Fitting a nanobody to a DUF721 protein

The surface this nanobody covers is a mostly helical patch with a stretch of loop beside it, where aromatic side chains sit among charged ones. It belongs to a DUF721 domain-containing protein from a Candidatus Vogelbacteria bacterium. Nothing here has been tested at the bench: every structure and every outcome is a computed prediction.

The target sequence, which may be one domain of the protein: MEKISSFLERFKNLGIPDEKTRYLVADAIWTAVQEKIDVKNISLKNHVVYIKCDSSTKGEIFIKKKKILEIIQTKEGEGSVVIDIR

The starting nanobody, 125 residues long: QVQLVESGGGSVQAGGSLRLSCAASGNVSSIILMGWFRQGPGKEREGVASIYRATDDTYYTDSVKGRFTISQDNAKNTIYLQMNSLKPEDTAMYFCAGALEFSEEPLNPEEYDYWGRGTQVTVSS

A model of the two together, with the target as the first chain:
Amino acid sequence: MEKISSFLERFKNLGIPDEKTRYLVADAIWTAVQEKIDVKNISLKNHVVYIKCDSSTKGEIFIKKKKILEIIQTKEGEGSVVIDIR
Amino acid sequence: QVQLVESGGGSVQAGGSLRLSCAASGNVSSIILMGWFRQGPGKEREGVASIYRATDDTYYTDSVKGRFTISQDNAKNTIYLQMNSLKPEDTAMYFCAGALEFSEEPLNPEEYDYWGRGTQVTVSS
Repeated sequence: MEKISSFLERFKNLGIPDEKTRYLVADAIWTAVQEKIDVKNISLKNHVVYIKCDSSTKGEIFIKKKKILEIIQTKEGEGSVVIDIR
Repeated sequence: QVQLVESGGGSVQAGGSLRLSCAASGNVSSIILMGWFRQGPGKEREGVASIYRATDDTYYTDSVKGRFTISQDNAKNTIYLQMNSLKPEDTAMYFCAGALEFSEEPLNPEEYDYWGRGTQVTVSS
């Protein structure tokens, strides 16, 4: 019982709530630059968010990066996992 | 603070169509998820359809799939519910709602923070 529970707990920790974070990132980008990003084009790796989008949108995100990060970190609250957007 | 105002309710015969609108005002940027809920006589409020404002991802309860379509116009801060092939069991007070946070249960009324006053939909046989 305890060994099975320990295995399941490790498995759960592998699935840090990436979906919630991608939705928050999409919302923050839209709030800051009024561009909609499909969550499929948002990925998270080592606390960095990567966005697939066209070059004009990428430029807008870069210009407003600090605002976007502030919105995300405010909504994540304690334990924020996003430190940068690329 | 967000205000939600529904419109477009009314009476129709079975098989008919109605389009509901919900205009949001106030601090609308705080709302991540919006939805339509309904409450029939003697029943609990249930989720009908919902949409994430930033991604346009949509969710529907099984009984309305293929008949109802949720959509939004972000420039007008408005969501819509196109209701086709209406049935008497669709008769209910329909409510617009908004949520401040991501939800794993986007059709659960307990996940929503702001509510409109509702608009009545009556479908006669």

Residues are numbered sequentially along each chain, not by an antibody scheme. The target's patch includes Glu19, Lys20, Tyr23, Asp27, Trp30 and Lys75 in helices, and Lys36 in a loop. A script picks mutations in the nanobody's binding loops, CDR1, CDR2 and CDR3, and each candidate is compared with the best design so far, the incumbent. The first incumbent is the starting design, which cannot be placed on the target with any confidence.

Does D57N, in CDR2, make the nanobody bind more tightly or more loosely? More loosely, the prediction says. The mutation trades a negative carboxylate for a neutral amide of similar size, but neither version has a dependable pose, so no contacts explain the drop. The starting design stays.

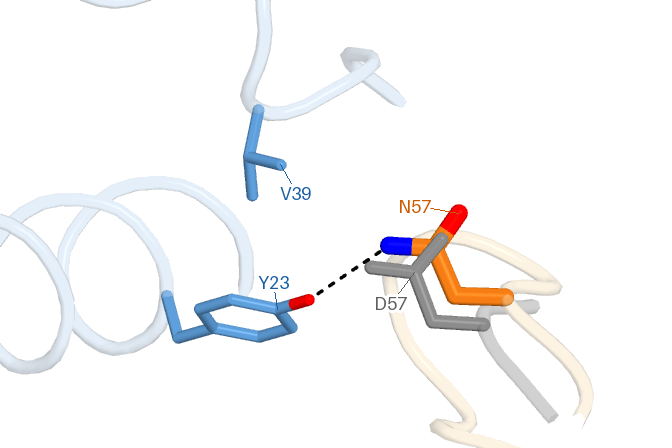
D57N is shown with the old side chain in gray, the new one in orange, and the target's Tyr23 and Val39 in blue. Throughout, dashed lines are the polar contacts of just the one model drawn; only those that persist from model to model count as bonds in the text.

What does T55Y, in the same loop, do to binding? It reduces predicted binding. A small side chain becomes a large aromatic one, yet the nanobody's position remains uncertain and the cause is unclear. Thr55 is kept.

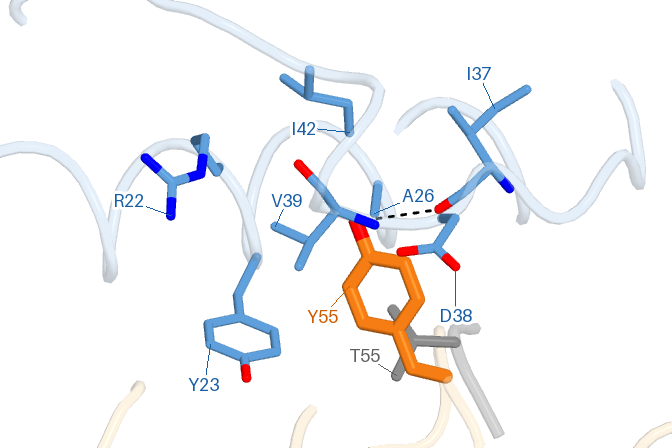
T55Y is shown with target residues including Tyr23, Ala26, Ile37 and Val39.

Is Y59W, also in CDR2, likely to reinforce the interaction? Yes, it is predicted to, and this candidate becomes the incumbent. The nanobody now has a pose that can be interpreted, although Trp59 makes no consistent contact with the target. The larger ring may help indirectly, perhaps by shaping its loop, but the contacts do not account for the gain.

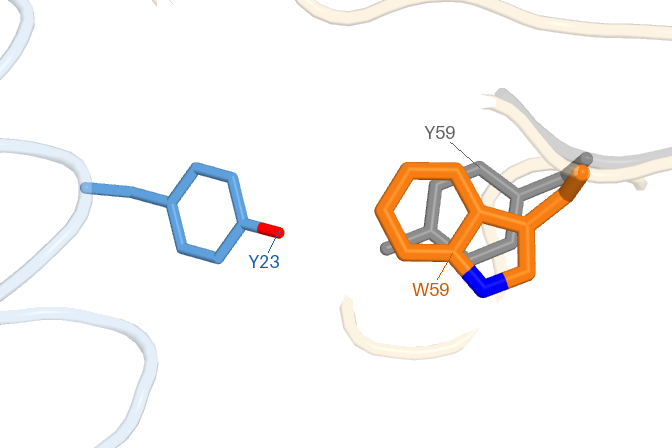
Y59W is shown with the target's Tyr23.

Is the A54D candidate a stronger binder than the incumbent? No, it is predicted to be far weaker and is dropped. Ala54, in CDR2, rests against the target's Asp27 and Trp30, and with aspartate there the pose becomes unreliable. A likely reason is that a spot suited to a methyl group now has to hold a bigger, negative group next to an acidic residue.

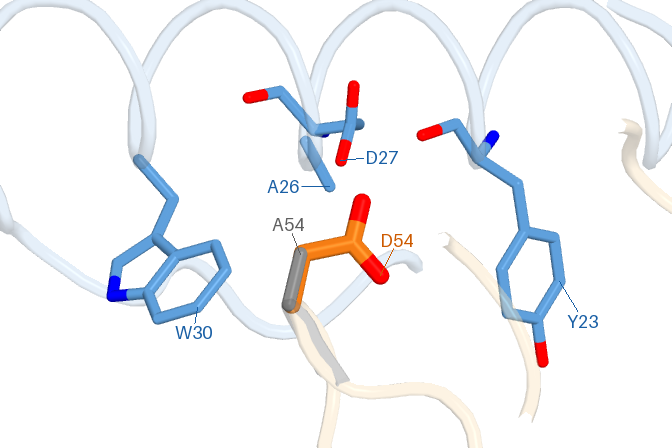
A54D is overlaid on the earlier design's pose, with the target's Tyr23, Ala26, Asp27 and Trp30.

What is the net effect of Y52H, in CDR2? A large loss in computed binding. The nanobody's Tyr52 lies against the target's Tyr23, whereas the histidine candidate finds no convincing placement. Histidine's ring is smaller and more polar, and may be a poorer partner for that tyrosine. The incumbent holds.

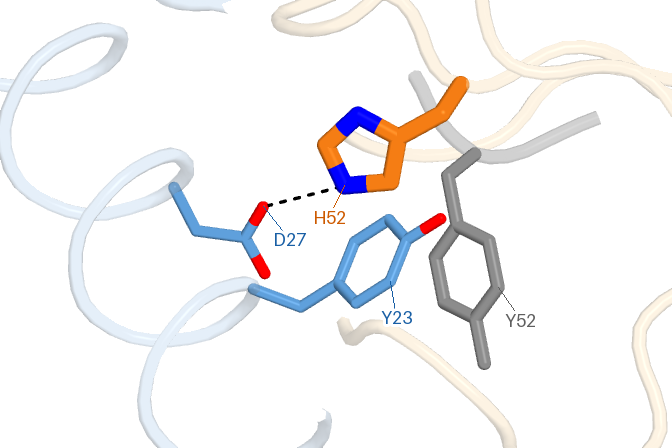
Y52H is shown with the target's Tyr23 and Asp27.

Does Y52R tighten or loosen the nanobody's hold? Neither: it is predicted to bind about as well, so the incumbent stays. Arg52 still meets the target's Tyr23 and adds a salt bridge to its Asp27. The pose shifts, however, and the nanobody's Ser29 gains a backbone hydrogen bond to target Thr31. Meanwhile its Arg53 loses a backbone hydrogen bond to target Lys36, and its Ala54 and Asp57 stop packing against target Asp27 and Tyr23, respectively. The gains and losses appear to cancel.

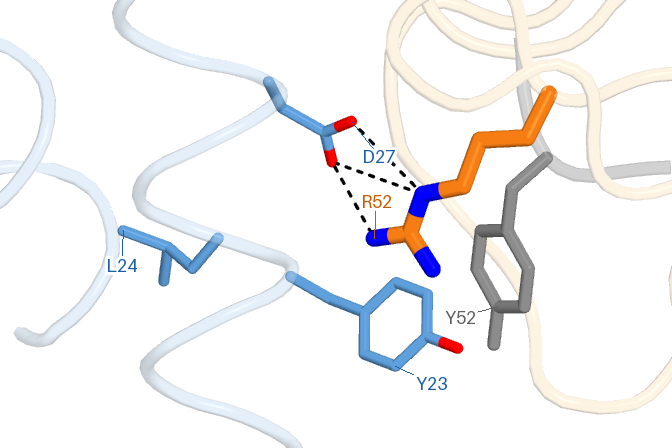
Y52R is shown with the target's Tyr23, Leu24 and Asp27.

How does F102M, in CDR3, affect binding? Modelled binding is sharply reduced. Phe102 nestles against the target's Glu19, Lys20 and Tyr23, and with methionine no reliable pose emerges. Both side chains are hydrophobic, which suggests that the broad, rigid ring offers something a flexible chain cannot. Phe102 stays.

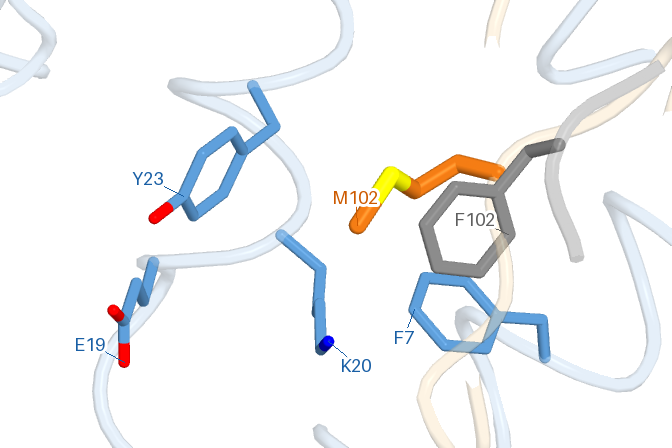
F102M is shown with the target's Phe7, Glu19, Lys20 and Tyr23.

Should L100E, also in CDR3, strengthen the interaction? No, it is expected to leave it much as it is. Leu100 only grazes the target's Lys75, and glutamate, despite its complementary charge, forms no lasting contact with the target. Little seems to be lost or gained, and the mutation is not carried forward.

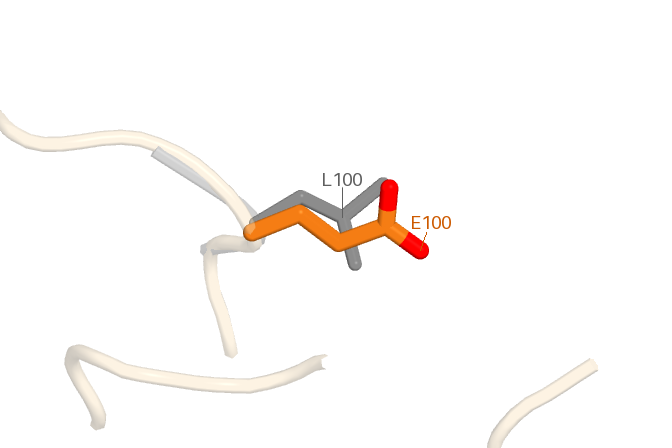
L100E is shown with the old binder overlaid on the new pose and no target residue near enough to draw.

Does Y52F give a stronger binder than the incumbent? Yes, it is predicted to be stronger, and it joins Y59W in the new incumbent. Phe52 keeps the contact with the target's Tyr23 and also lies against its Asp27. Elsewhere, the nanobody's Trp59 now reaches target Tyr23, while its Phe102 loses touch with target Glu19. Removing the hydroxyl may let the ring settle more closely against the helix.

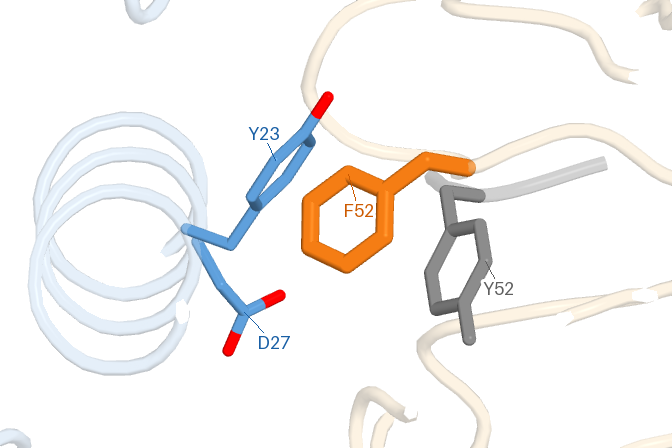
Y52F is shown with the target's Tyr23 and Asp27.

On balance, what comes of R53Q, in CDR2? A net loss in predicted binding, so it is set aside. Arg53 lies against the target's Trp30 and makes a backbone hydrogen bond to its Lys36. Glutamine merely brushes that lysine, and the nanobody's Phe52 loses its contact with target Asp27. The shorter side chain probably cannot cover the tryptophan as arginine does.

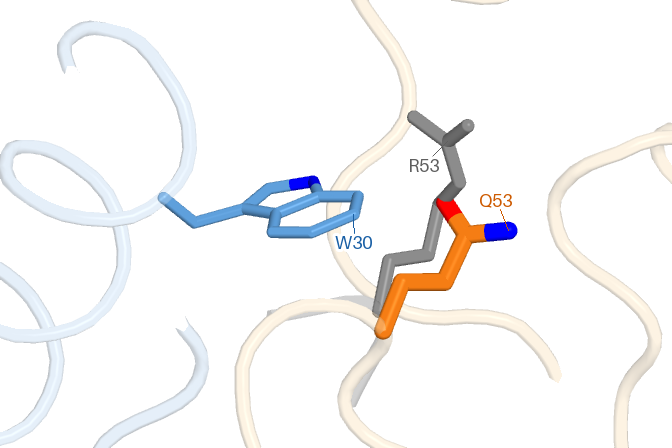
R53Q is shown with the target's Trp30.

Is binding tighter or looser with S30Y, in CDR1? Looser, by prediction. Ser30 makes only glancing contact with the target's Lys75, yet the tyrosine candidate has no trustworthy pose. The added bulk might disturb the loop, though so faint a contact explains little. Serine remains.

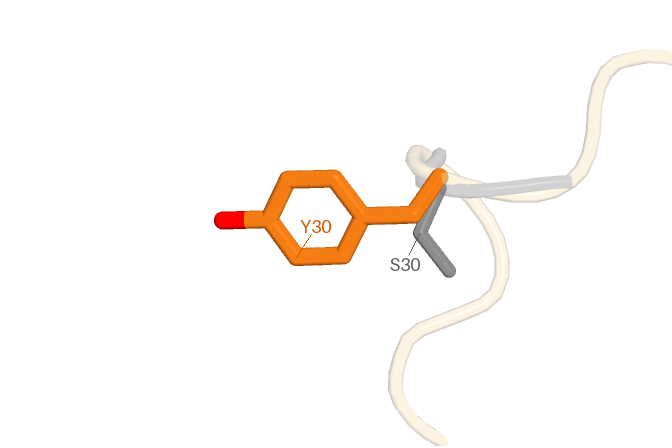
S30Y is overlaid on the earlier design's pose, with no target residue near enough to draw.

What is the consequence of F52L for binding? A steep predicted reduction, and the incumbent stands. Phe52 sits against the target's Tyr23 and Asp27, while leucine leaves the nanobody without a settled position. Phenylalanine, tyrosine and arginine all serve here, and histidine and leucine do not, so the site seems to favor a flat group with enough size and reach.

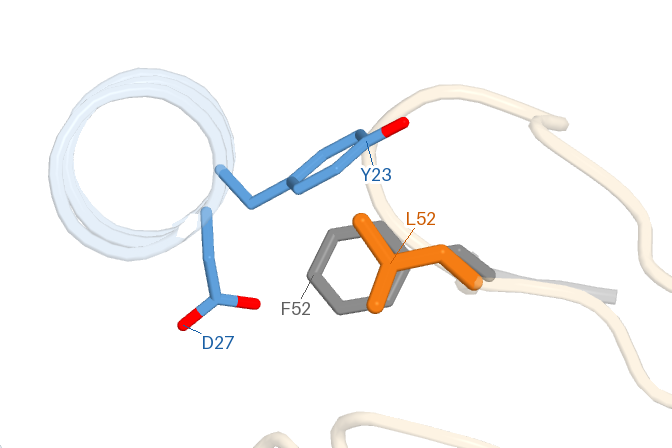
F52L is shown with the target's Tyr23 and Asp27.

Is F102Q likely to bolster the interaction? No, it is predicted to undermine it badly and is discarded. In this incumbent, Phe102 presses against the target's Lys20 and Tyr23, and with glutamine the pose is no longer dependable. A polar amide is presumably a poor substitute for a ring that can lie along a lysine's carbon chain and a neighboring tyrosine.

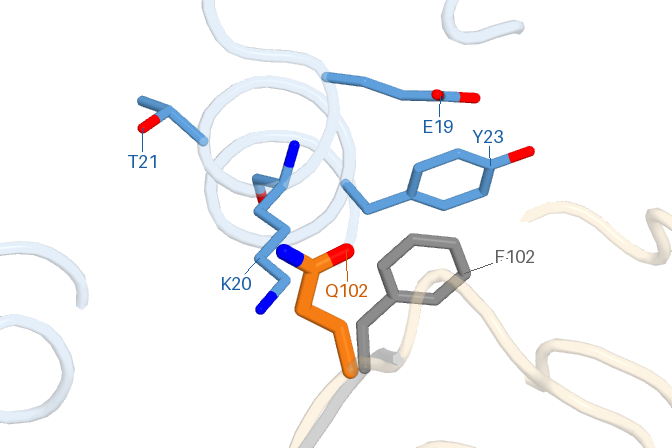
F102Q is overlaid on the earlier design's pose, with the target's Glu19, Lys20, Thr21 and Tyr23.

Does the R53Y candidate bind more strongly than the incumbent? No, its computed binding is far weaker. Arginine's contacts with the target's Trp30 and Lys36 give way to an uncertain placement. Tyrosine can pair well with tryptophan in general, but here its rigid ring may not fit where arginine's flexible chain does. Arg53 is retained.

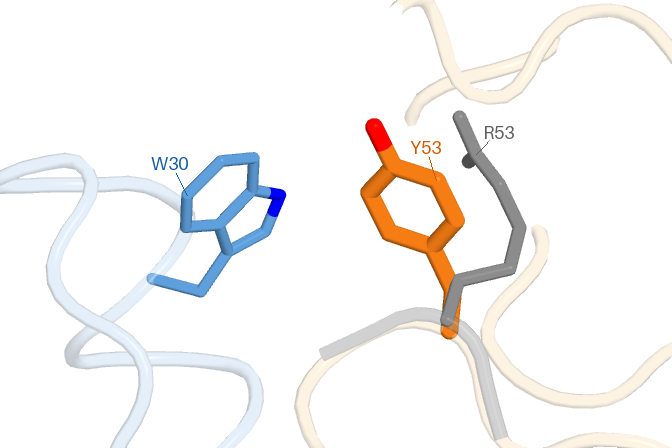
R53Y is shown with the target's Trp30.

What is the overall effect of R53K? A net loss in modelled binding, leaving the incumbent in place. Lysine keeps the positive charge but only skims the target's Trp30 and Lys36, without the backbone hydrogen bond. The nanobody's Phe102 regains contact with target Glu19, which does not make up the difference. Taken with glutamine and tyrosine, this suggests that the position favors arginine's flat tip on a long, flexible stem.

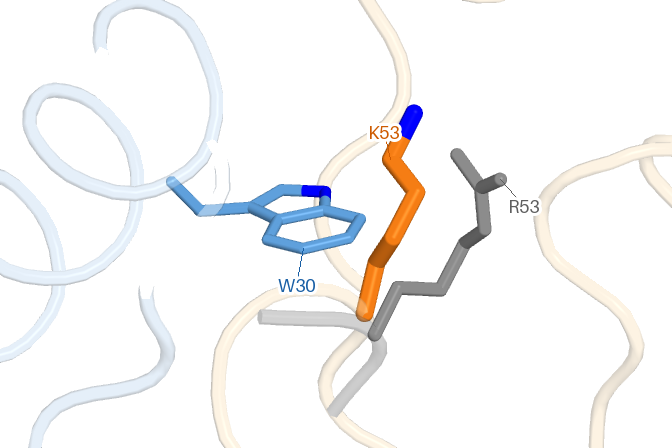
R53K is shown with the target's Trp30.

Does I32M, in CDR1, lead to tighter or looser binding? Much tighter, according to the prediction, and this candidate takes over as incumbent. Ile32 hardly reaches the target's Asp27 and Lys75, whereas Met32 settles against that aspartate. Over in CDR3, Glu101 gains a salt bridge to target Lys20, and Phe102 again meets target Glu19. The longer, unbranched side chain may fit the helix better and help the whole nanobody seat itself.

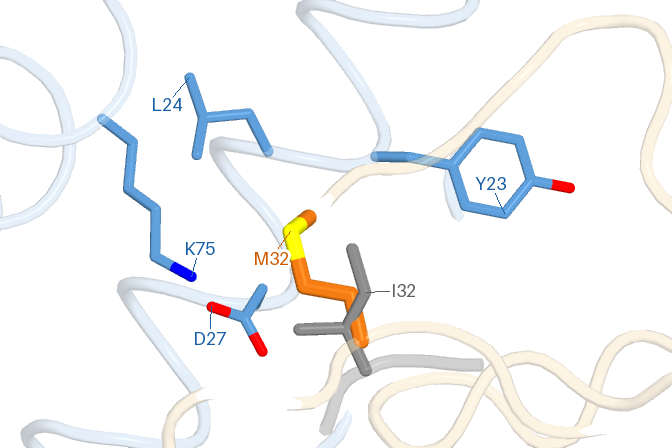
I32M is shown with the target's Tyr23, Leu24, Asp27 and Lys75.

What does F102S mean for binding? It is greatly reduced in the prediction, so the mutation is dropped. Where phenylalanine covers the target's Glu19, Lys20 and Tyr23, serine scarcely reaches the lysine and tyrosine. The nanobody's Asp56 also stops packing against target Lys36. Serine is probably too small and polar to fill the ring's place.

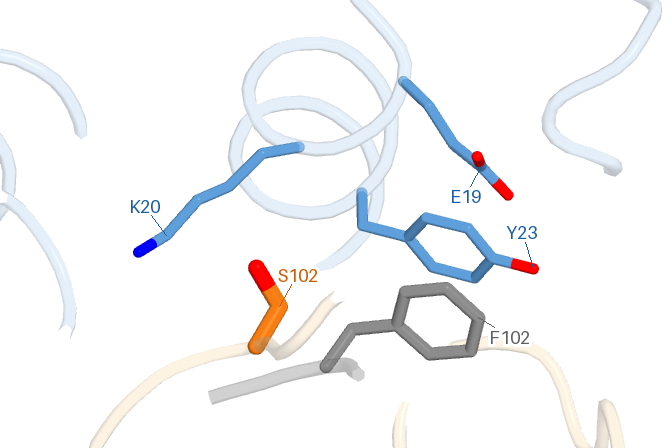
F102S is shown with the target's Glu19, Lys20 and Tyr23.

Is the interaction likely to be reinforced by F102T? No, it is expected to be severely weakened, and Phe102 stays. Threonine still packs against the target's Lys20 and Tyr23, but not its Glu19, and the salt bridge from the nanobody's Glu101 to target Lys20 disappears. A potentially repulsive approach between the nanobody's Glu104 and target Glu19 goes too, without rescuing the candidate. As with methionine, glutamine and serine, the missing ring is the likeliest cause.

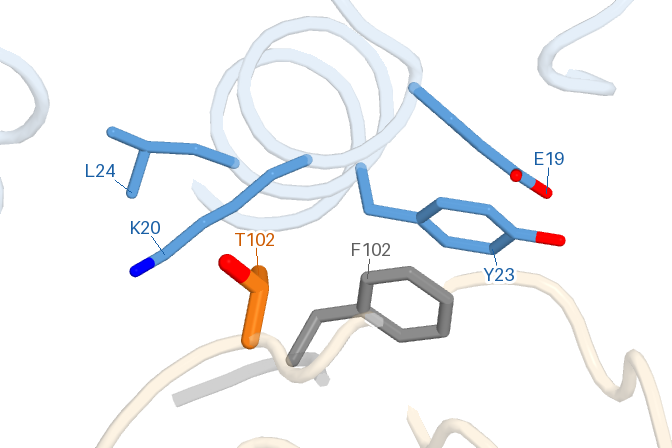
F102T is shown with the target's Glu19, Lys20, Tyr23 and Leu24.

The best design overall carries I32M, Y52F and Y59W. It is predicted to bind far better than the starting nanobody, with moderate confidence in the modelled interface.

Its sequence: QVQLVESGGGSVQAGGSLRLSCAASGNVSSIMLMGWFRQGPGKEREGVASIFRATDDTWYTDSVKGRFTISQDNAKNTIYLQMNSLKPEDTAMYFCAGALEFSEEPLNPEEYDYWGRGTQVTVSS

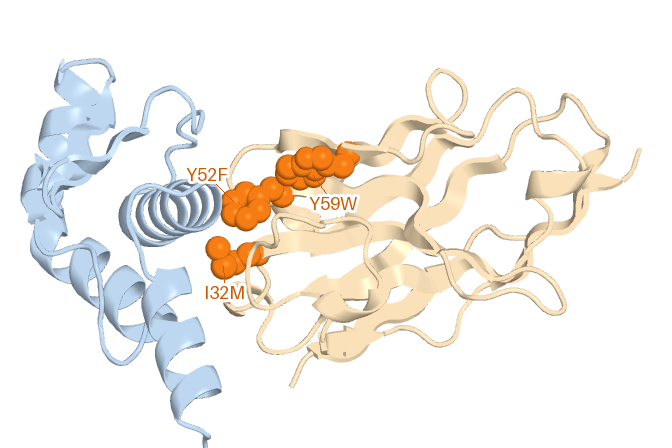
The whole final complex is shown with the target in pale blue, the binder in pale orange, and the side chains that differ from the start as orange spheres.

The predictions favor a binder that surrounds the target's Tyr23, here with Phe52, Thr55, Asp57, Trp59 and Phe102, with Asp57 also supplying a hydrogen bond. Binder position 52 does best with a large, flat, nonpolar group, and position 102 strongly prefers phenylalanine to every nonaromatic replacement tried. Tryptophan is favored over tyrosine at 59, for reasons that are less clear.

Farther along the helix, the target's Asp27 and Trp30 are best met by a flexible methionine at binder position 32, a small alanine at 54 and an arginine at 53. Salt bridges flank this core, from the binder's Glu101 to target Lys20 and from its Asp56 to target Lys36, and its framework residue Asn74 touches target Trp30 and hydrogen bonds to Lys36. No candidate tests those supporting positions directly.

On the binder, the predictions argue against removing the ring at 102, using histidine or leucine at 52, putting aspartate at 54 or tyrosine at 30, and replacing Arg53, even with lysine. D57N and T55Y also fare worse, though only the starting design is tried with them. Across this patch, the fit of a side chain appears to count for more than simply matching a nearby charge.